# A minibinder for a DeoR-like sensor domain

The surface this binder covers runs along a β-strand of the target, with a short helix near the N-terminus on one side and a patch of hydrophobic side chains on the other. The target is a DeoR-like transcriptional repressor C-terminal sensor domain-containing protein from Staphylococcus auricularis.

Target sequence: MCYHDQLLSERLKQISEDDVIVFDNHPTAYKLIDTLNERNINISGFSYSTDIIKYVSKYTPFNIILADARVNHEQHQLEGMSMMPALDNLNIHTYFFIADYIAGDDLYRNHFETAQIQSYLFKSAAHHVLLNYPPDLNTSHEEGKYFIGNLTV

Starting binder, 91 residues: MRRYRFRVGDPDMQPYKFRLRGSDGNIVEIFIRRDEDDPSRAKIIIYDRRSRERYVIYAPPDDEVEILVEDDSVLISLGRSEVYVPASPIQ

Folding the sequences together gives this model.
Amino acid sequence: MCYHDQLLSERLKQISEDDVIVFDNHPTAYKLIDTLNERNINISGFSYSTDIIKYVSKYTPFNIILADARVNHEQHQLEGMSMMPALDNLNIHTYFFIADYIAGDDLYRNHFETAQIQSYLFKSAAHHVLLNYPPDLNTSHEEGKYFIGNLTV
Amino acid sequence: MRRYRFRVGDPDMQPYKFRLRGSDGNIVEIFIRRDEDDPSRAKIIIYDRRSRERYVIYAPPDDEVEILVEDDSVLISLGRSEVYVPASPIQ
Repeated sequence: MCYHDQLLSERLKQISEDDVIVFDNHPTAYKLIDTLNERNINISGFSYSTDIIKYVSKYTPFNIILADARVNHEQHQLEGMSMMPALDNLNIHTYFFIADYIAGDDLYRNHFETAQIQSYLFKSAAHHVLLNYPPDLNTSHEEGKYFIGNLTV
Repeated sequence: MRRYRFRVGDPDMQPYKFRLRGSDGNIVEIFIRRDEDDPSRAKIIIYDRRSRERYVIYAPPDDEVEILVEDDSVLISLGRSEVYVPASPIQ
């Protein structure tokens, strides 16, 4: 079995039952969910990703926090400002997230509505773990660059 | 597990280089040094030798940076945020 997840698995030891954990849709997030489940650490999960919600619902006994939202069928995610009151009430232990771009220690997505959701989650979380390597914004030719948070603040 | 701890404002900060080899043989190189354009911060460069892509992260001026290293992954802690670096290329 693969050793490259060992460091993230070590971070999971800081997570307790009923802690609120948020996952963005990334292959590593599914492995983290599986590990928490194998260890019988029954967290309260949240995600704006309908793929993550489906996975947690189907394969784990975890509590799933839901928000009032529309579903974006092309993005497979929840959206809309109606979510924000629920997000403001979350005491998030750890947010496992992805970004599309980085500039210094500032993080960005290329989709406005996703960035709005992520910025609320980022501010509400005590800890953040970036799961991917976003390209440097200054060398990207991609459109759209919406701030979600800062690695250092 | 090896643990490296850096304070970015430390004048004695030394450059570090780490190499990872994944199970598929790919090499990922991580360079950590003081930023040449803004010496109050560290520059962390992750280079994937297979894709030849280069990723740049800047370490905070006021926080301690902690780097945990295993044979095929690195976790970079920047205060309340962490960056996971797997051995395999990012897809």

The binder's last strand pairs with the target's backbone at H128 and L130. Each variant makes one replacement in the working design, meaning the best design so far, and is compared with it. All structures and effects on binding described here are computed predictions, not laboratory measurements.

## R80->E

If R80->E goes into the binder, is the predicted complex more or less stable?

Less stable. In a binder loop, R80 pairs its backbone with that of target H128 and hydrogen-bonds to the backbone of target V153. The variant cannot be placed reliably, but V153 ends the target chain, so a negative charge may be unwelcome near its terminal carboxylate. R80 stays.

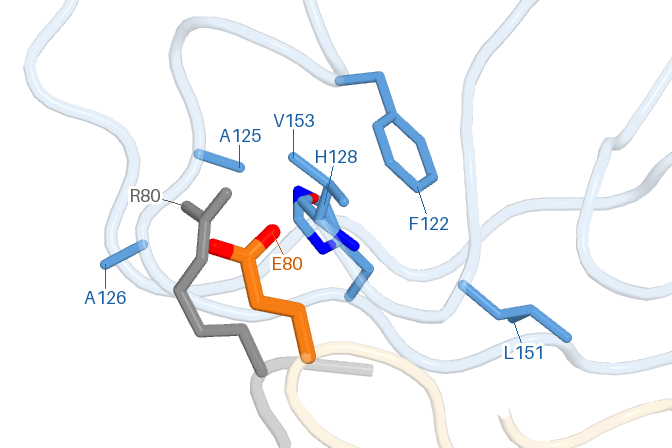
R80->E laid onto the earlier design's pose, with the old side chain in gray, the new one in orange and target residues including H128 and V153 in blue. Only one of the repeated predictions is pictured each time, with dashes for its possible hydrogen bonds; a bond that most other predictions lack is treated as absent in the text.

## P60->N

What consequence does P60->N have for predicted binding?

Essentially none. The binder's loop proline rests against target T152, and asparagine hydrogen-bonds to it instead. Binder R80 gains a hydrogen bond to the backbone of target A126, while binder D72 and V85 lose their packing with target H4 and Y133, respectively. These changes may cancel out, and P60 is retained.

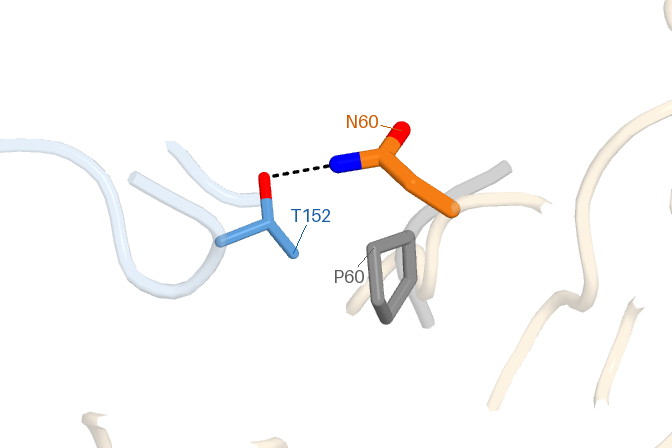
P60->N beside target T152.

## E70->M

Which word fits the modelled binding of the E70->M variant, stronger or weaker?

Weaker. E70, on the binder's sixth strand, lies against L7 of the target helix. Methionine might seem a natural partner for leucine, but this variant has no dependable bound structure, so contacts cannot explain the loss. The glutamate stays.

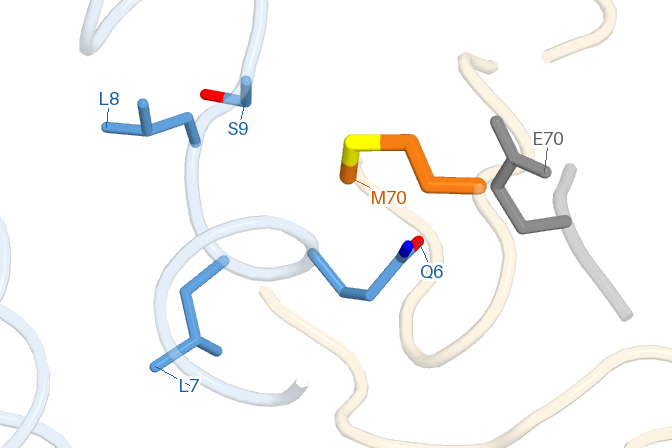
E70->M near target Q6, L7, L8 and S9.

## E82->M

Is the E82->M variant expected to bind less or more avidly than the working design?

Less avidly. E82 sits on the binder's pairing strand, where it makes backbone hydrogen bonds with target H128 and L130, contacts target V129 and forms a salt bridge with target R11. The variant's placement is uncertain, but methionine cannot make that salt bridge, which is a plausible cause. E82 is kept.

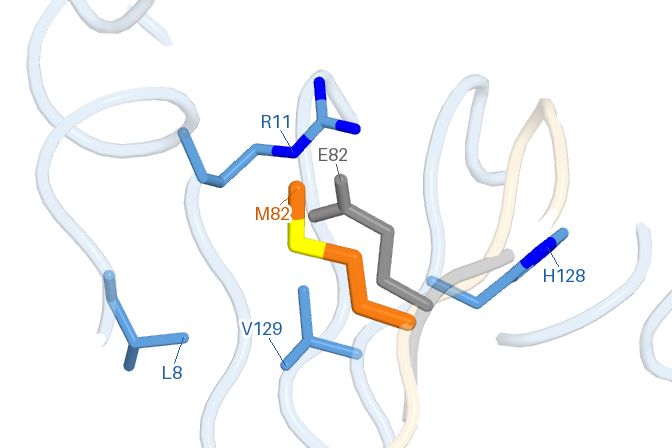
E82->M among target L8, R11, H128 and V129.

## S73->I

Would the S73->I variant be a stronger or a weaker candidate for binding?

Weaker, the prediction suggests. S73, on the binder's seventh strand, only grazes target H4 and L7. No trustworthy arrangement emerges with isoleucine, so it is only an inference that this spot prefers something small or polar. Serine stays.

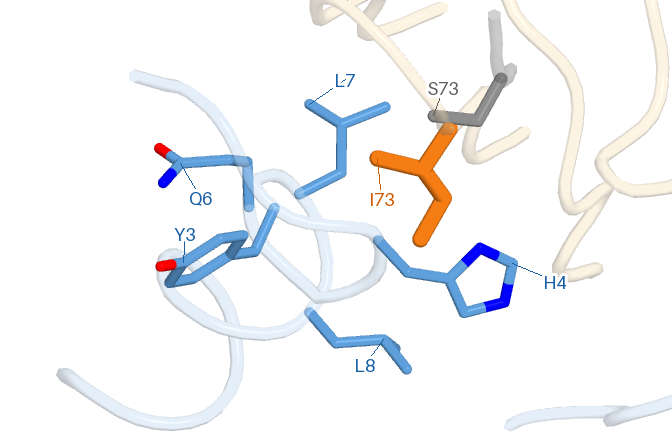
S73->I near target Y3, H4, Q6, L7 and L8.

## E70->Y

With E70->Y in the binder, is the computed complex more or less stable?

Less stable. The binder's glutamate leans on target L7, whereas the tyrosine variant's position on the target is unresolved. As with methionine, a bulkier, uncharged side chain appears to be a poor substitute, and the working design is unchanged.

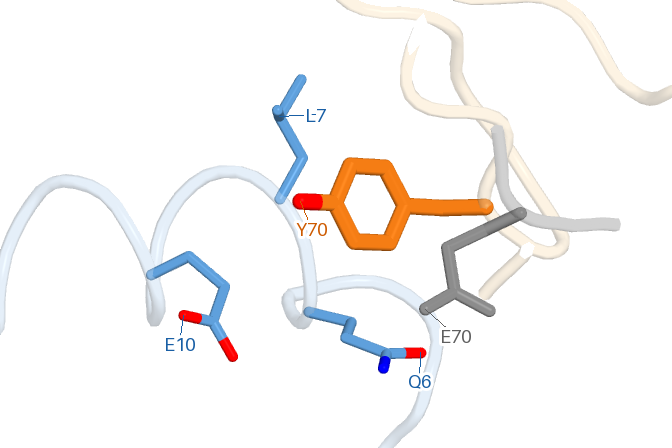
E70->Y near target Q6, L7 and E10.

## I90->P

What does I90->P do to predicted binding?

Binding becomes much stronger in the prediction. I90, in the binder's C-terminal tail, has no consistent contact with the target, but proline settles against target P27 and T28 at the start of a helix. Its ring restricts the backbone, which may hold the tail where it can pack. I90->P joins the working design.

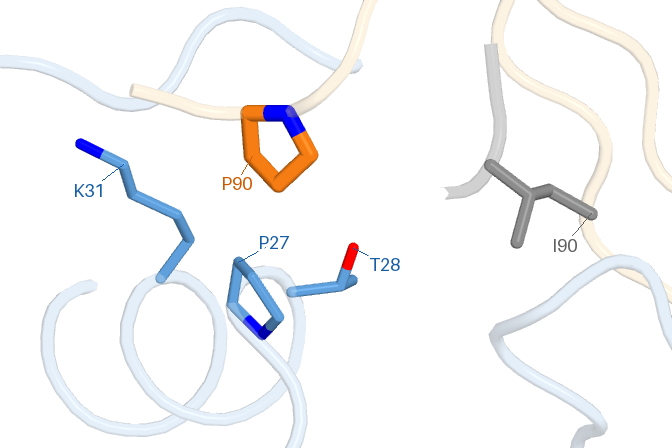
I90->P with target P27, T28 and K31, the old binder laid onto the new pose.

## V85->I

Is stronger or weaker the word for the V85->I variant's modelled binding?

Neither; it is about equal. Both side chains reach from the binder's pairing strand to target Y133. Binder P89 gains contact with that tyrosine, while binder Y84 loses its hydrogen bond to target D5. The extra carbon brings no evident net benefit, and V85 stays.

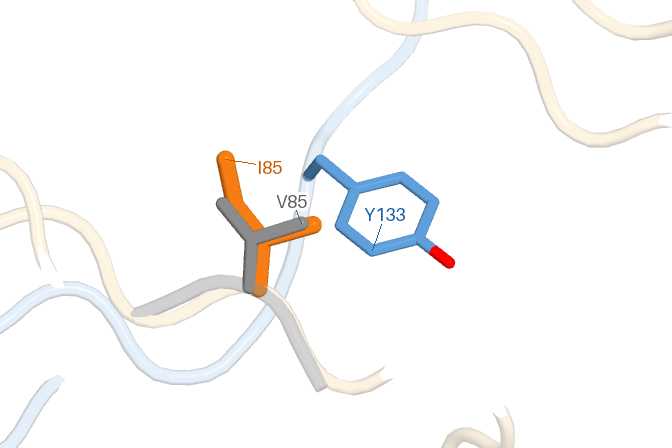
V85->I beside target Y133.

## V74->A

Does the prediction have the V74->A variant binding less or more avidly than the working design?

More avidly. On the binder's seventh strand, valine and alanine alike only brush target L7, so direct contact does not explain the gain. Elsewhere, binder I46 comes back against target Y133, a contact also seen in the starting design. The smaller side chain may let the binder settle differently. V74->A is carried forward.

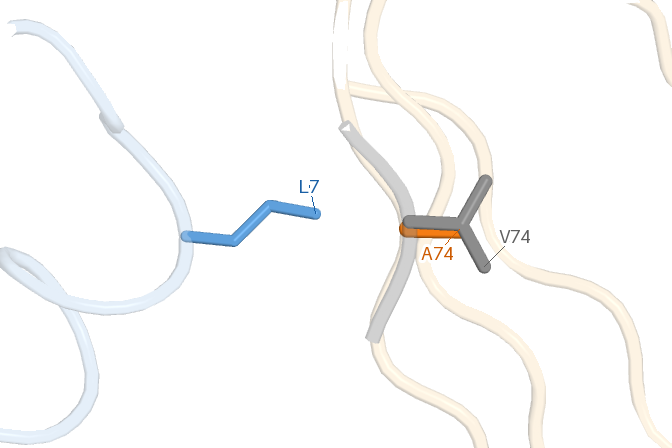
V74->A near target L7.

## D63->V

Would D63->V make a stronger or a weaker candidate for binding?

Stronger, it seems from the prediction. At this position on the binder's sixth strand, both aspartate and valine lie against target T152. Valine may suit the threonine's methyl group better, and it avoids the cost of partly shielding a charge from water. The working design takes on D63->V.

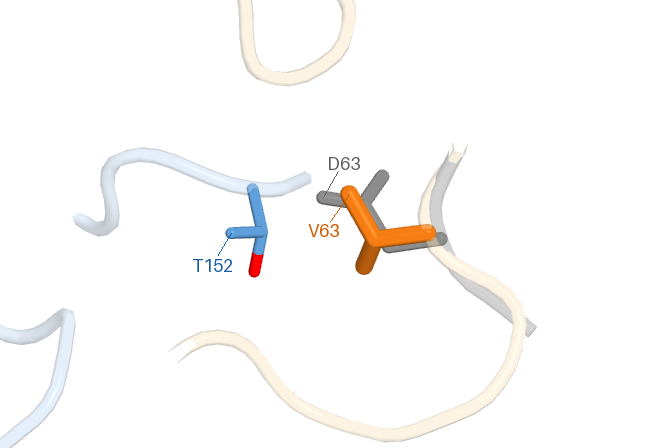
D63->V beside target T152.

## Y84->R

If the binder carries Y84->R, is the modelled complex more or less stable?

Far less stable. On the binder's pairing strand, Y84 now hydrogen-bonds to target Y3 and D5, nestles against target D5, L8 and T28, and pairs its backbone with target L130. Arginine keeps that packing and pairing, forms a salt bridge with D5 and hydrogen-bonds to T28. However, the bond to target Y3 disappears, and binder P90 comes away from target T28. The new polar contacts apparently cannot replace the fit of a rigid, hydroxyl-bearing ring. Y84 is retained.

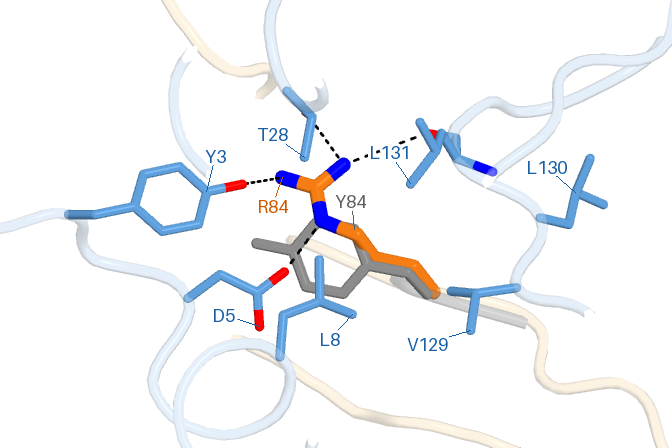
Y84->R among target residues including Y3, D5, L8, T28 and L130.

## L75->S

How does L75->S affect computed binding?

It is about unchanged. L75, on the binder's seventh strand, lies against target L7 and R11, while serine scarcely reaches L7. Binder E82 shifts its packing from target R11 to V129, and binder Y55 picks up target P135, which may offset the loss. Leucine stays.

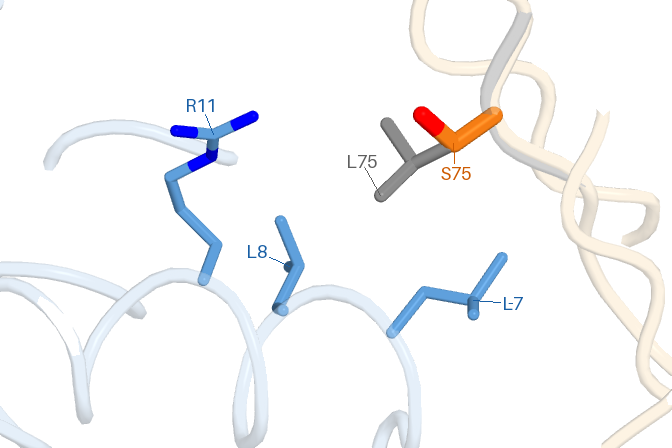
L75->S near target L7, L8 and R11.

## E70->L

Which describes the E70->L variant's predicted binding, stronger or weaker?

Weaker. In the working design, binder E70 touches target Q6 and L7 and hydrogen-bonds to Q6. Leucine preserves the packing but cannot make that bond. Binder S73 also loses its hydrogen bond to target D5, although binder D72 no longer sits close to the like charge of D5. Taken with methionine and tyrosine, this suggests that the carboxylate matters more than hydrophobic bulk here. E70 is kept.

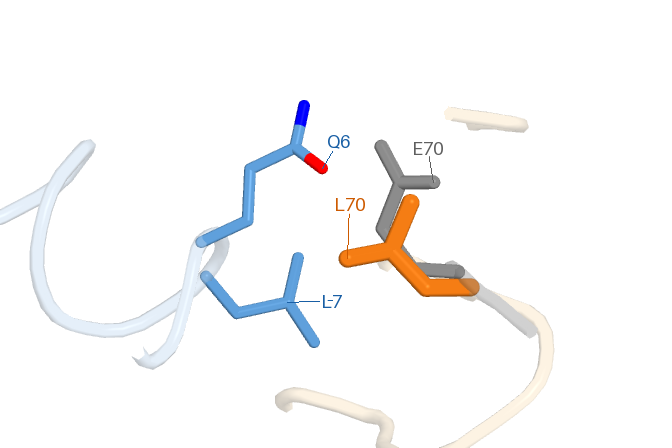
E70->L beside target Q6 and L7.

## Y55->F

Should the Y55->F variant be expected to bind less or more avidly than the working design?

About equally avidly. Y55, on the binder's fifth strand, meets target Y133 and P134. Phenylalanine keeps these neighbours and adds target I102 and L130, while binder D72 is no longer close to target D5. The hydroxyl appears dispensable, but the broader packing brings no clear advantage, so Y55 stays.

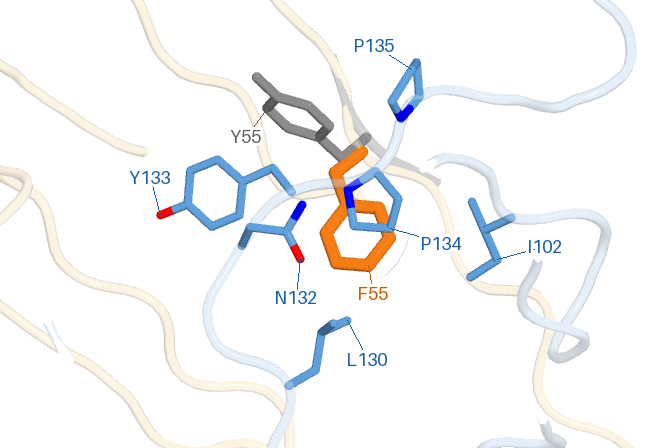
Y55->F among target residues including I102, L130, Y133 and P134.

## Y84->I

Would the Y84->I variant be a stronger or a weaker candidate for binding the target?

Far weaker, according to the prediction. Isoleucine keeps the backbone pairing with target L130 and touches target V129, but gives up the tyrosine's contacts with target Y3, D5, L8 and T28. Binder S73 loses its bond to target D5, and binder P90 leaves target T28.

New contacts do form: binder R3 makes a salt bridge with target E10, binder L68 rests against the same glutamate, and binder R80 bonds to the backbone of target A126. They evidently do not compensate. As with arginine, the loss of tyrosine's ring and hydroxyl is the likely cause, and Y84 stays.

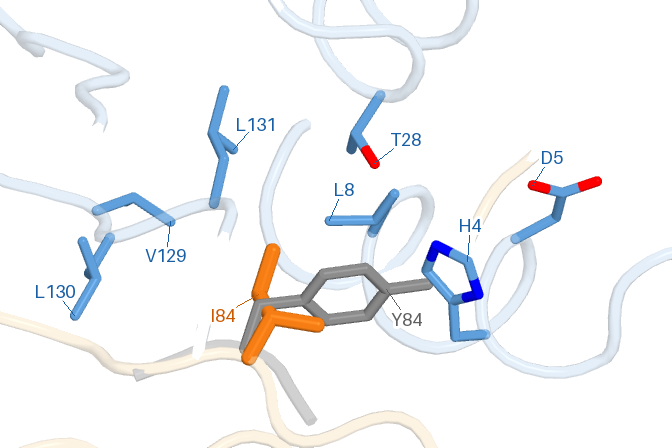
Y84->I among target residues including D5, L8, T28, V129 and L130.

## The design with D63->V, V74->A and I90->P

The best design overall carries these three replacements. It is predicted to bind far better than the starting design, and its interface is modelled with confidence.

Final binder sequence: MRRYRFRVGDPDMQPYKFRLRGSDGNIVEIFIRRDEDDPSRAKIIIYDRRSRERYVIYAPPDVEVEILVEDDSALISLGRSEVYVPASPPQ

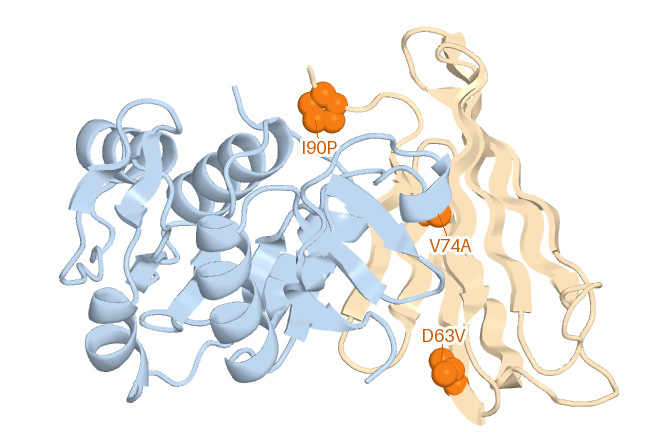
The whole final complex, with the target in pale blue, the binder in pale orange and the side chains that differ from the start as orange spheres.

## What does this target want from a binder?

The predictions favor a binder strand that pairs with target H128 and L130, with glutamate at binder position 82 facing target R11 and tyrosine at 84 fitting among target Y3, D5, L8 and T28. Around that strand, they favor arginine over glutamate at binder position 80, glutamate at 70 for target Q6, and serine over isoleucine at 73, near target D5.

The predicted gains come from compact nonpolar residues in the binder. Proline at 90, against target P27, T28 and K31, gives the largest. Valine at 63 meets target T152, and alanine at 74 seems to help indirectly. Binder positions 55, 60, 75 and 85 each tolerate the one replacement tried.

Above all, the predictions argue against giving up binder Y84, even for a new salt bridge. They also discourage a negative charge at binder position 80 and hydrophobic substitutes for the polar residues at 70, 73 and 82, however inviting the target's nearby leucines look.